Designing an antibody against the copper resistance protein CopC

How does an antibody grip a surface where oily side chains, charged groups and exposed backbone lie side by side? That is the problem posed by this patch of strands and loops on the copper resistance protein CopC. Covering nonpolar surface generally helps, but polar groups stripped of water need new partners.

The target sequence is: MRRLPTTLWAMALGFVIVNAVSAWGDGFENVILSSTKDAKESEATFTTDTPKIFVQAHMTDAVKSGSTVVVSWIAVDTGGAAPPNYKIDEVSLHVILANVIDSALSKPNNGWPVGDYNVVFSVDGAVRETIDFKVK

The starting antibody's heavy and light variable domains are: VH: EVQLVESGGGLVQPGGSLRLSCAASGFNYVFPSIHWVRQAPGKGLEWVASIKVYSGETSYADSVKGRFTISADTSKNTAYLQMNSLRAEDTAVYYCARDPSLILAYWGQGTLVTVSS VL: DIQMTQSPSSLSASVGDRVTITCRASQSILSSLAWYQQKPGKAPKLLIYSASTLQSGVPSRFSGSRSGTDFTLTISSLQPEDFATYYCQQYLTIKRTFGQGTKVEIK

Numbering is sequential along each chain, and antibody residues are marked heavy or light. All structures and outcomes here are computed rather than measured.

At the start, heavy Tyr29 rests on target Pro83, heavy Lys52 forms a salt bridge with target Asp89, and heavy Tyr54 covers target Leu105 and Pro108. CDR-H3 lies along target Tyr86 to Glu90, while light Leu30 and Leu92 reach target Thr68, Ser92 and Asp124. Each design is built on and compared with the baseline, meaning the best design so far.

What is the predicted verdict on heavy Tyr54Asp with heavy Ser55Gly?

Result: Strongly detrimental. In CDR-H2, heavy Tyr54 lies against target Leu105 and Pro108, while heavy Ser55 grazes target Ser106. The variant has no reliably modelled complex. A charged aspartate probably suits that nonpolar patch poorly, and glycine may loosen the loop.

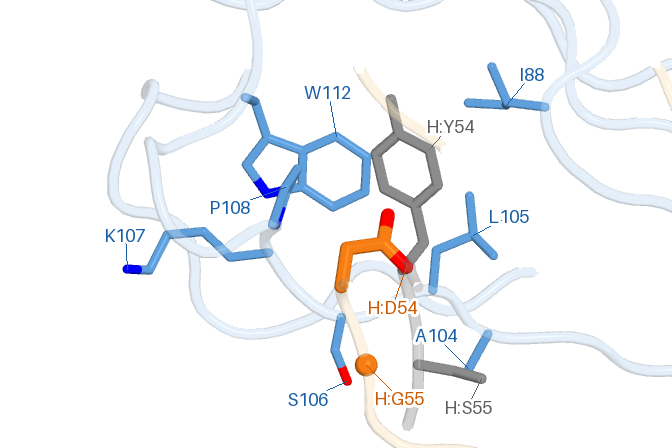
Heavy Tyr54Asp and Ser55Gly are overlaid on the baseline pose, with old side chains gray, new ones orange and target residues, including Leu105, Ser106 and Pro108, blue. Each close-up shows one of several predicted models, with close polar atoms joined by dashes; a bond that most other predictions lack is treated as absent in the text.

If heavy Lys52Leu and light Leu92Val go in, is the modelled complex more or less stable?

Result: Far less stable. The baseline pairs heavy Lys52 with target Asp89 and light Leu92 with target Ser92. The new contacts are uncertain, but leucine cannot form a salt bridge and valine has less reach, so either replacement could contribute.

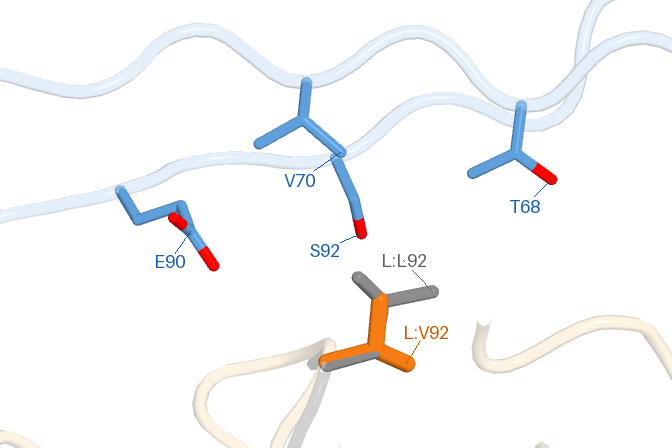
Light Leu92Val is overlaid on the baseline pose near target Thr68, Val70 and Ser92.

Are heavy Tyr29Trp and Leu102Gly predicted to impair binding?

Result: Yes, severely. Heavy Tyr29 sits on target Pro83, and heavy Leu102 leans against target Lys87, Asp89 and Glu90, whose carbon segments offer packing surface. No dependable arrangement emerges afterward. Glycine removes the packing side chain, and tryptophan may fit awkwardly.

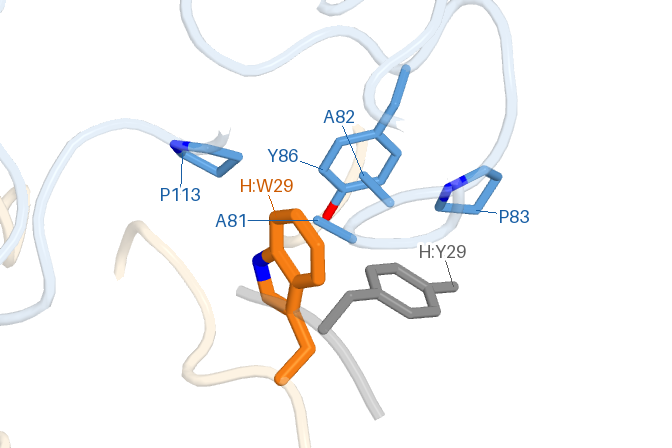
Heavy Tyr29Trp is overlaid on the baseline pose near target Ala82, Pro83 and Tyr86.

Is predicted binding preserved, improved or reduced following heavy Pro100Tyr and Ser101Asn?

Result: Improved, and this design becomes the baseline. Where proline only brushes target Tyr86, heavy Tyr100 settles against both target Pro83 and Tyr86, rings well suited to an aromatic neighbor. Heavy Asn101 keeps serine's packing on target Tyr86 but loses the backbone hydrogen bond to it. It also meets target Lys87 and hydrogen bonds to that residue's backbone. Either replacement, or both, may supply the gain.

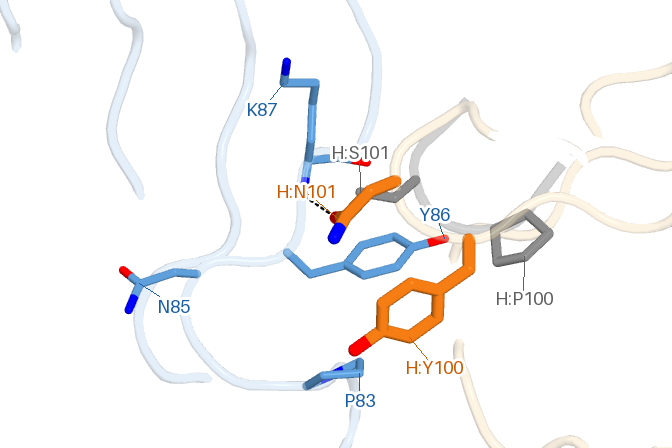
Heavy Pro100Tyr and Ser101Asn appear with target Pro83, Tyr86 and Lys87.

Weaker or stronger in prediction: the antibody with heavy Asp99Glu and Tyr100Lys?

Result: Much weaker. Heavy Asp99 only skims target Tyr86, whereas heavy Tyr100 covers it and target Pro83. The variant cannot be placed with confidence, but exchanging a broad ring for a flexible, charged chain is the likelier problem.

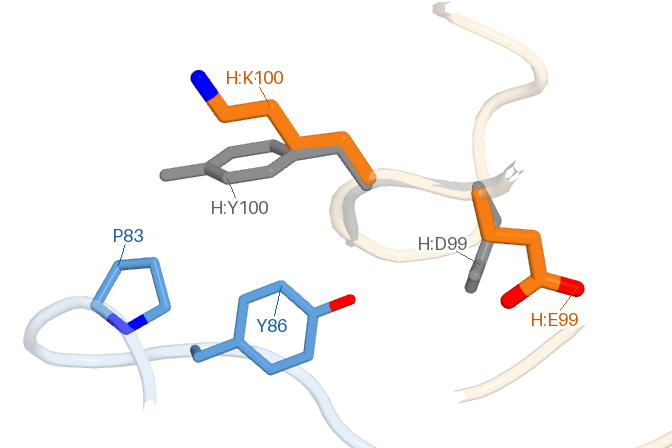
Heavy Asp99Glu and Tyr100Lys are overlaid on the baseline pose beside target Pro83 and Tyr86.

What is the computed verdict on heavy Gly56Asp with heavy Asp99Ser?

Result: Beneficial, and both join the baseline. Heavy Asp56 grazes target Asn109, where glycine has no lasting contact, and heavy Ser99 touches target Tyr86 as lightly as aspartate does. These contacts explain little. However, heavy Asn101 regains its backbone hydrogen bond to target Tyr86, suggesting an indirect benefit to how CDR-H3 sits.

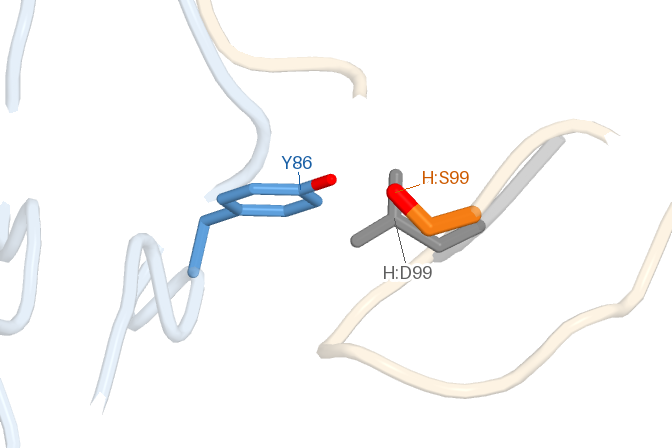
Heavy Asp99Ser appears beside target Tyr86.

With heavy Ser55Asn and light Leu92Phe, is the complex expected to be more or less stable?

Result: Less stable. Heavy Asn55 turns a glancing contact with target Ser106 into packing, light Phe92 reaches target Thr68 as well as Ser92, and heavy Phe31 meets target Tyr117. Yet heavy Asn101 loses its backbone bond to target Tyr86, which may outweigh these additions.

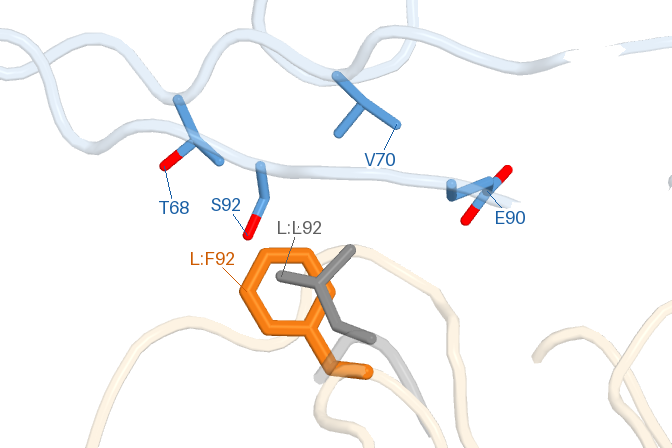
Light Leu92Phe appears with target Thr68, Val70, Glu90 and Ser92.

Do heavy Glu57Asp and light Leu92Phe impair modelled binding?

Result: Yes, they do. Heavy Glu57 hydrogen bonds to target Ser106 despite lying near the like charge of target Asp89, while the shorter aspartate holds no steady contact. Light Phe92 adds target Thr68 and Val70 to its contact with Ser92. The lost bond, the bulkier ring or both may be responsible.

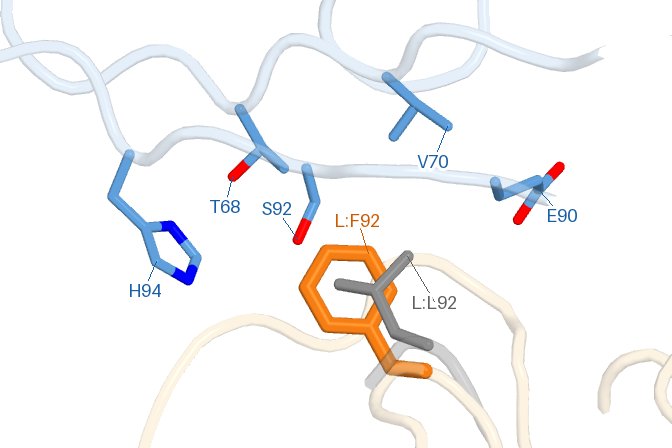
Light Leu92Phe is shown among target Thr68, Val70, Ser92 and His94.

Following light Leu92Phe and Ile94Thr, is computed binding preserved, improved or reduced?

Result: Reduced. Light Phe92 again spreads over target Thr68, Val70 and Ser92, while light position 94 has no stable contact either way. Heavy Phe31 trades target Ala82 for Tyr117. Although never tested alone, light Phe92 is the recurring suspect, perhaps because its bulk disturbs the fit elsewhere.

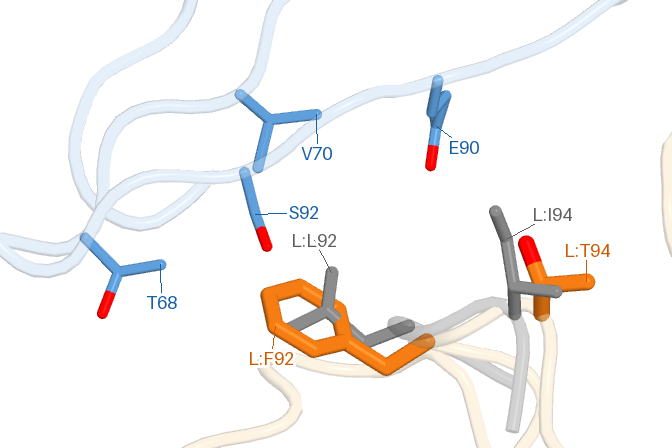
Light Leu92Phe and Ile94Thr appear with target Thr68, Val70 and Ser92.

Weaker or stronger, as modelled: the antibody with heavy Pro32Tyr and light Ile94Thr?

Result: Neither, so the baseline stays. These positions make no persistent target contact before or after. Elsewhere, heavy Phe31 gains a backbone hydrogen bond to target Tyr86 and contact with Tyr117 but leaves Ala82. Heavy Lys52 adds packing against target Asp89, while heavy Tyr54 loses a backbone bond with target Asn109. The gains and losses plausibly cancel.

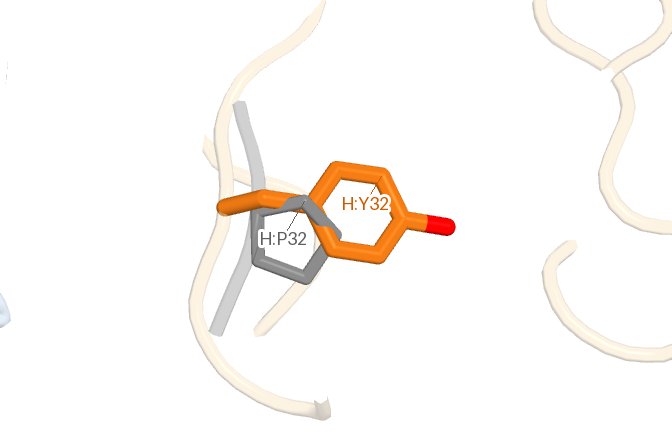
Heavy Pro32Tyr is shown with no target residue close enough to draw.

What verdict is predicted for heavy Asn28Trp with light Leu92Val?

Result: Strongly detrimental. Heavy Asn28 skirts target Gly80 and Ala81, and light Leu92 rests on target Ser92. As with the earlier design containing light Val92, no trustworthy complex emerges. That casts suspicion on valine, though tryptophan could also crowd the target loop.

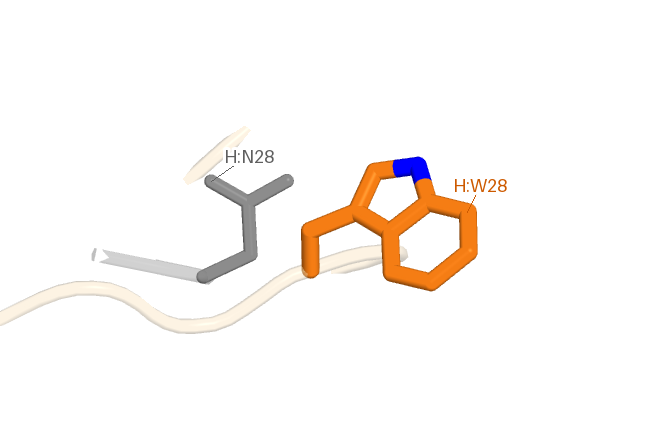
Heavy Asn28Trp is overlaid on the baseline pose, with no target residue near enough to draw.

If heavy Ser55Tyr and Asp56Tyr go in, is the predicted complex more or less stable?

Result: Far less stable. Heavy Tyr55 presses on target Leu105 and Ser106, replacing serine's faint contacts, while heavy position 56 still just grazes target Asn109. Meanwhile, heavy Tyr54 loses target Leu105, and heavy Val30 stops packing against target Ala81. The added rings seem to displace useful contacts.

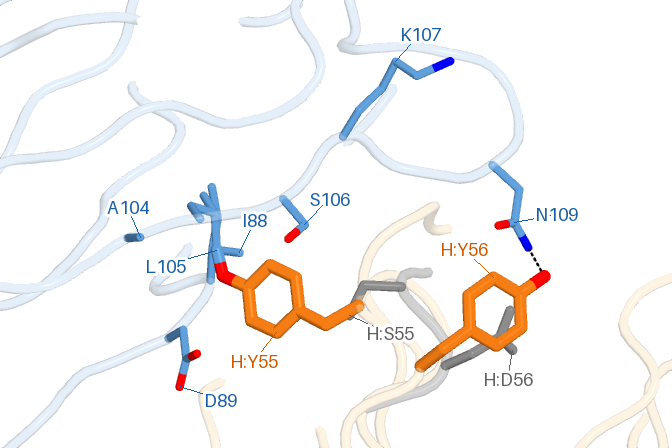
Heavy Ser55Tyr and Asp56Tyr appear with target Leu105, Ser106 and Asn109.

Are heavy Tyr54Ile and Tyr100Asn expected to impair binding?

Result: Yes, greatly. Heavy Ile54 still covers target Leu105 and Pro108 but lacks the backbone bond with Asn109. Heavy Asn100 leaves target Pro83 and scarcely reaches Tyr86. Despite some new packing elsewhere, heavy Val30 releases target Ala81 and heavy Phe31 releases target Pro108. One or both tyrosines may therefore help seat neighboring loops.

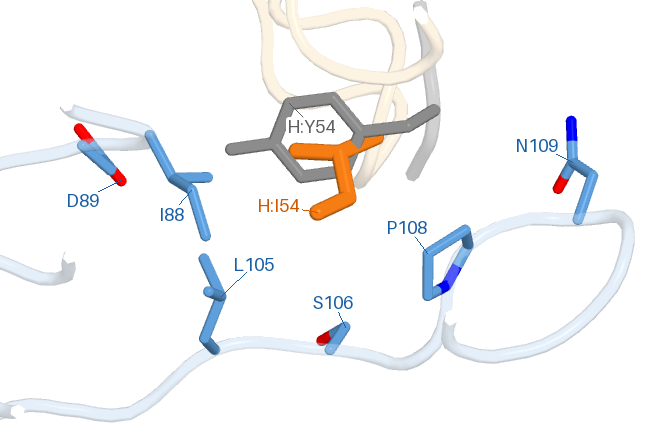
Heavy Tyr54Ile appears with target Leu105, Pro108 and Asn109.

Is modelled binding preserved, improved or reduced following heavy Tyr54Phe and Ser99Asn?

Result: Sharply reduced. Heavy Phe54 keeps target Pro108 and the backbone bond with Asn109 but loses Leu105. Heavy position 99 still skims target Tyr86, and heavy Phe31 leaves target Ala82. The missing hydroxyl or the larger asparagine may matter, but these modest shifts do not fully explain so large a drop.

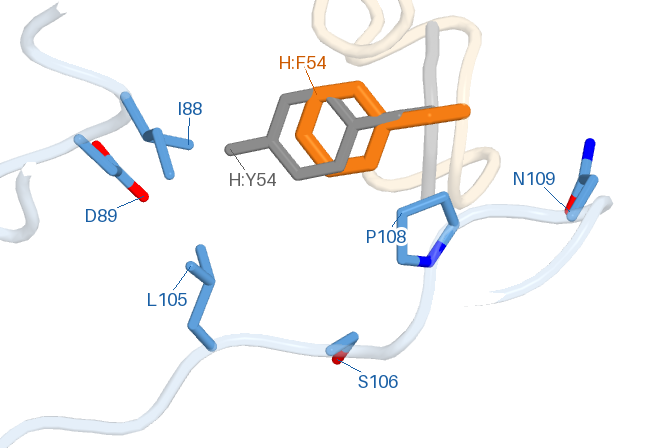
Heavy Tyr54Phe is shown among target Ile88, Leu105, Pro108 and Asn109.

Weaker or stronger in prediction: the antibody with heavy Lys52Tyr and Glu57Gln?

Result: Much weaker. The salt bridge to target Asp89 gives way to a faint touch from heavy Tyr52, and heavy Gln57 lacks glutamate's bond to target Ser106. The antibody shifts, losing backbone bonds from heavy Tyr54 to target Asn109 and from heavy Asn101 to target Tyr86. The original charged residues may help hold it in register.

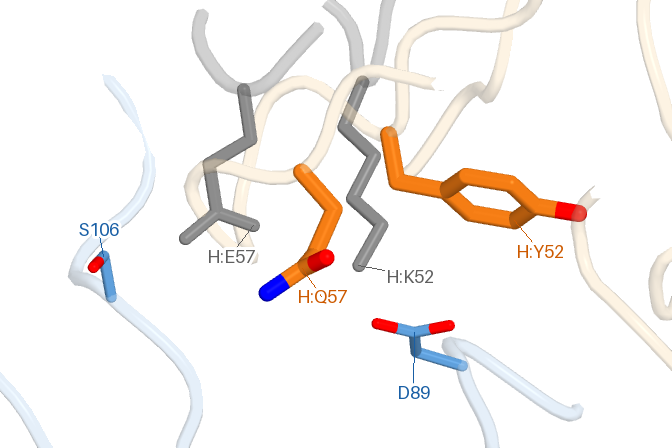
Heavy Lys52Tyr and Glu57Gln appear with target Asp89 and Ser106.

What is the computed verdict on heavy Glu57Asn with light Leu30Tyr?

Result: Strongly detrimental. Light Tyr30 retains leucine's contacts with target Thr68 and Asp124, adding Gly125 and a hydrogen bond to Asp124. Heavy Asn57, however, loses target Ser106. New hydrogen bonds form elsewhere, but heavy Val30 loses its backbone bond with target Ala81, and packing on target Ala82 and Leu105 diminishes. The gains apparently cannot pay for this rearrangement.

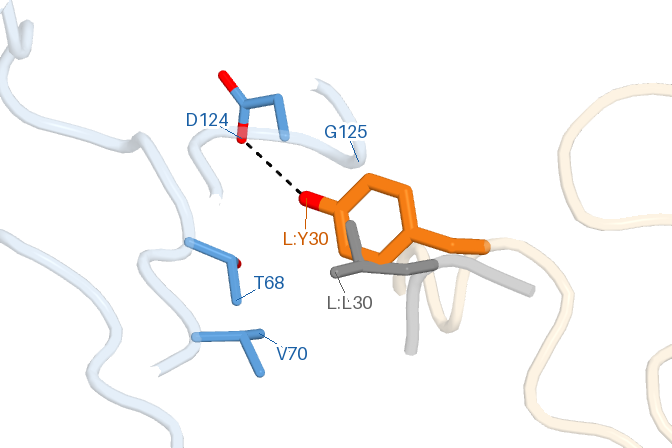
Light Leu30Tyr appears with target Thr68, Val70, Asp124 and Gly125.

The best design overall carries heavy Gly56Asp, Asp99Ser, Pro100Tyr and Ser101Asn. Its interface is confidently modelled, and it is predicted to bind far better than the starting antibody.

Its sequence is: VH: EVQLVESGGGLVQPGGSLRLSCAASGFNYVFPSIHWVRQAPGKGLEWVASIKVYSDETSYADSVKGRFTISADTSKNTAYLQMNSLRAEDTAVYYCARSYNLILAYWGQGTLVTVSS VL: DIQMTQSPSSLSASVGDRVTITCRASQSILSSLAWYQQKPGKAPKLLIYSASTLQSGVPSRFSGSRSGTDFTLTISSLQPEDFATYYCQQYLTIKRTFGQGTKVEIK

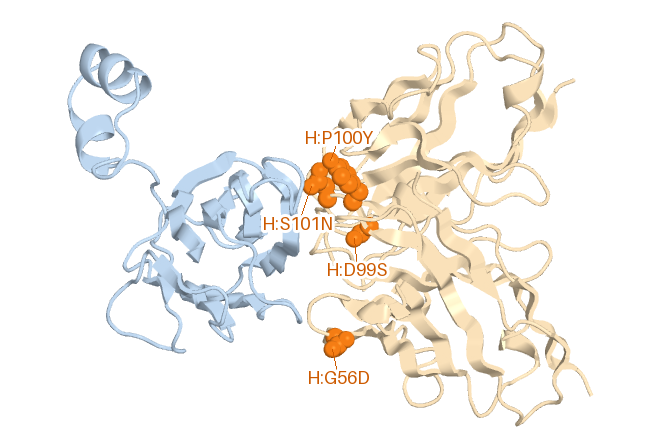
The final complex shows the target in pale blue and the antibody in pale orange, with side chains that differ from the start as orange spheres.

So what does CopC want from a binder? The predictions favor rings and nonpolar side chains over its proline-rich surface: heavy Tyr29 and Tyr100 around target Pro83, heavy Tyr54 on target Leu105 and Pro108, and heavy Val30 and Phe31 against target Pro108 and Pro113. They also favor keeping leucine at heavy 102, light 30 and light 92.

For polar partners, they favor positive heavy Lys52 opposite target Asp89, heavy Glu57 bonding to target Ser106, and heavy Asn101 bonding along target Tyr86 and Lys87, with small heavy Ser99 nearby. Aspartate, glutamine and asparagine at heavy 57 all escape the nearby like charge but forfeit the hydrogen bond.

Because the replacements come in pairs, each preference remains an inference. Still, the predictions argue against replacing the contacting tyrosines, crowding heavy 55 and 56 with rings, or resizing light Leu92, and against any added contact that unseats the existing packing and backbone hydrogen bonds.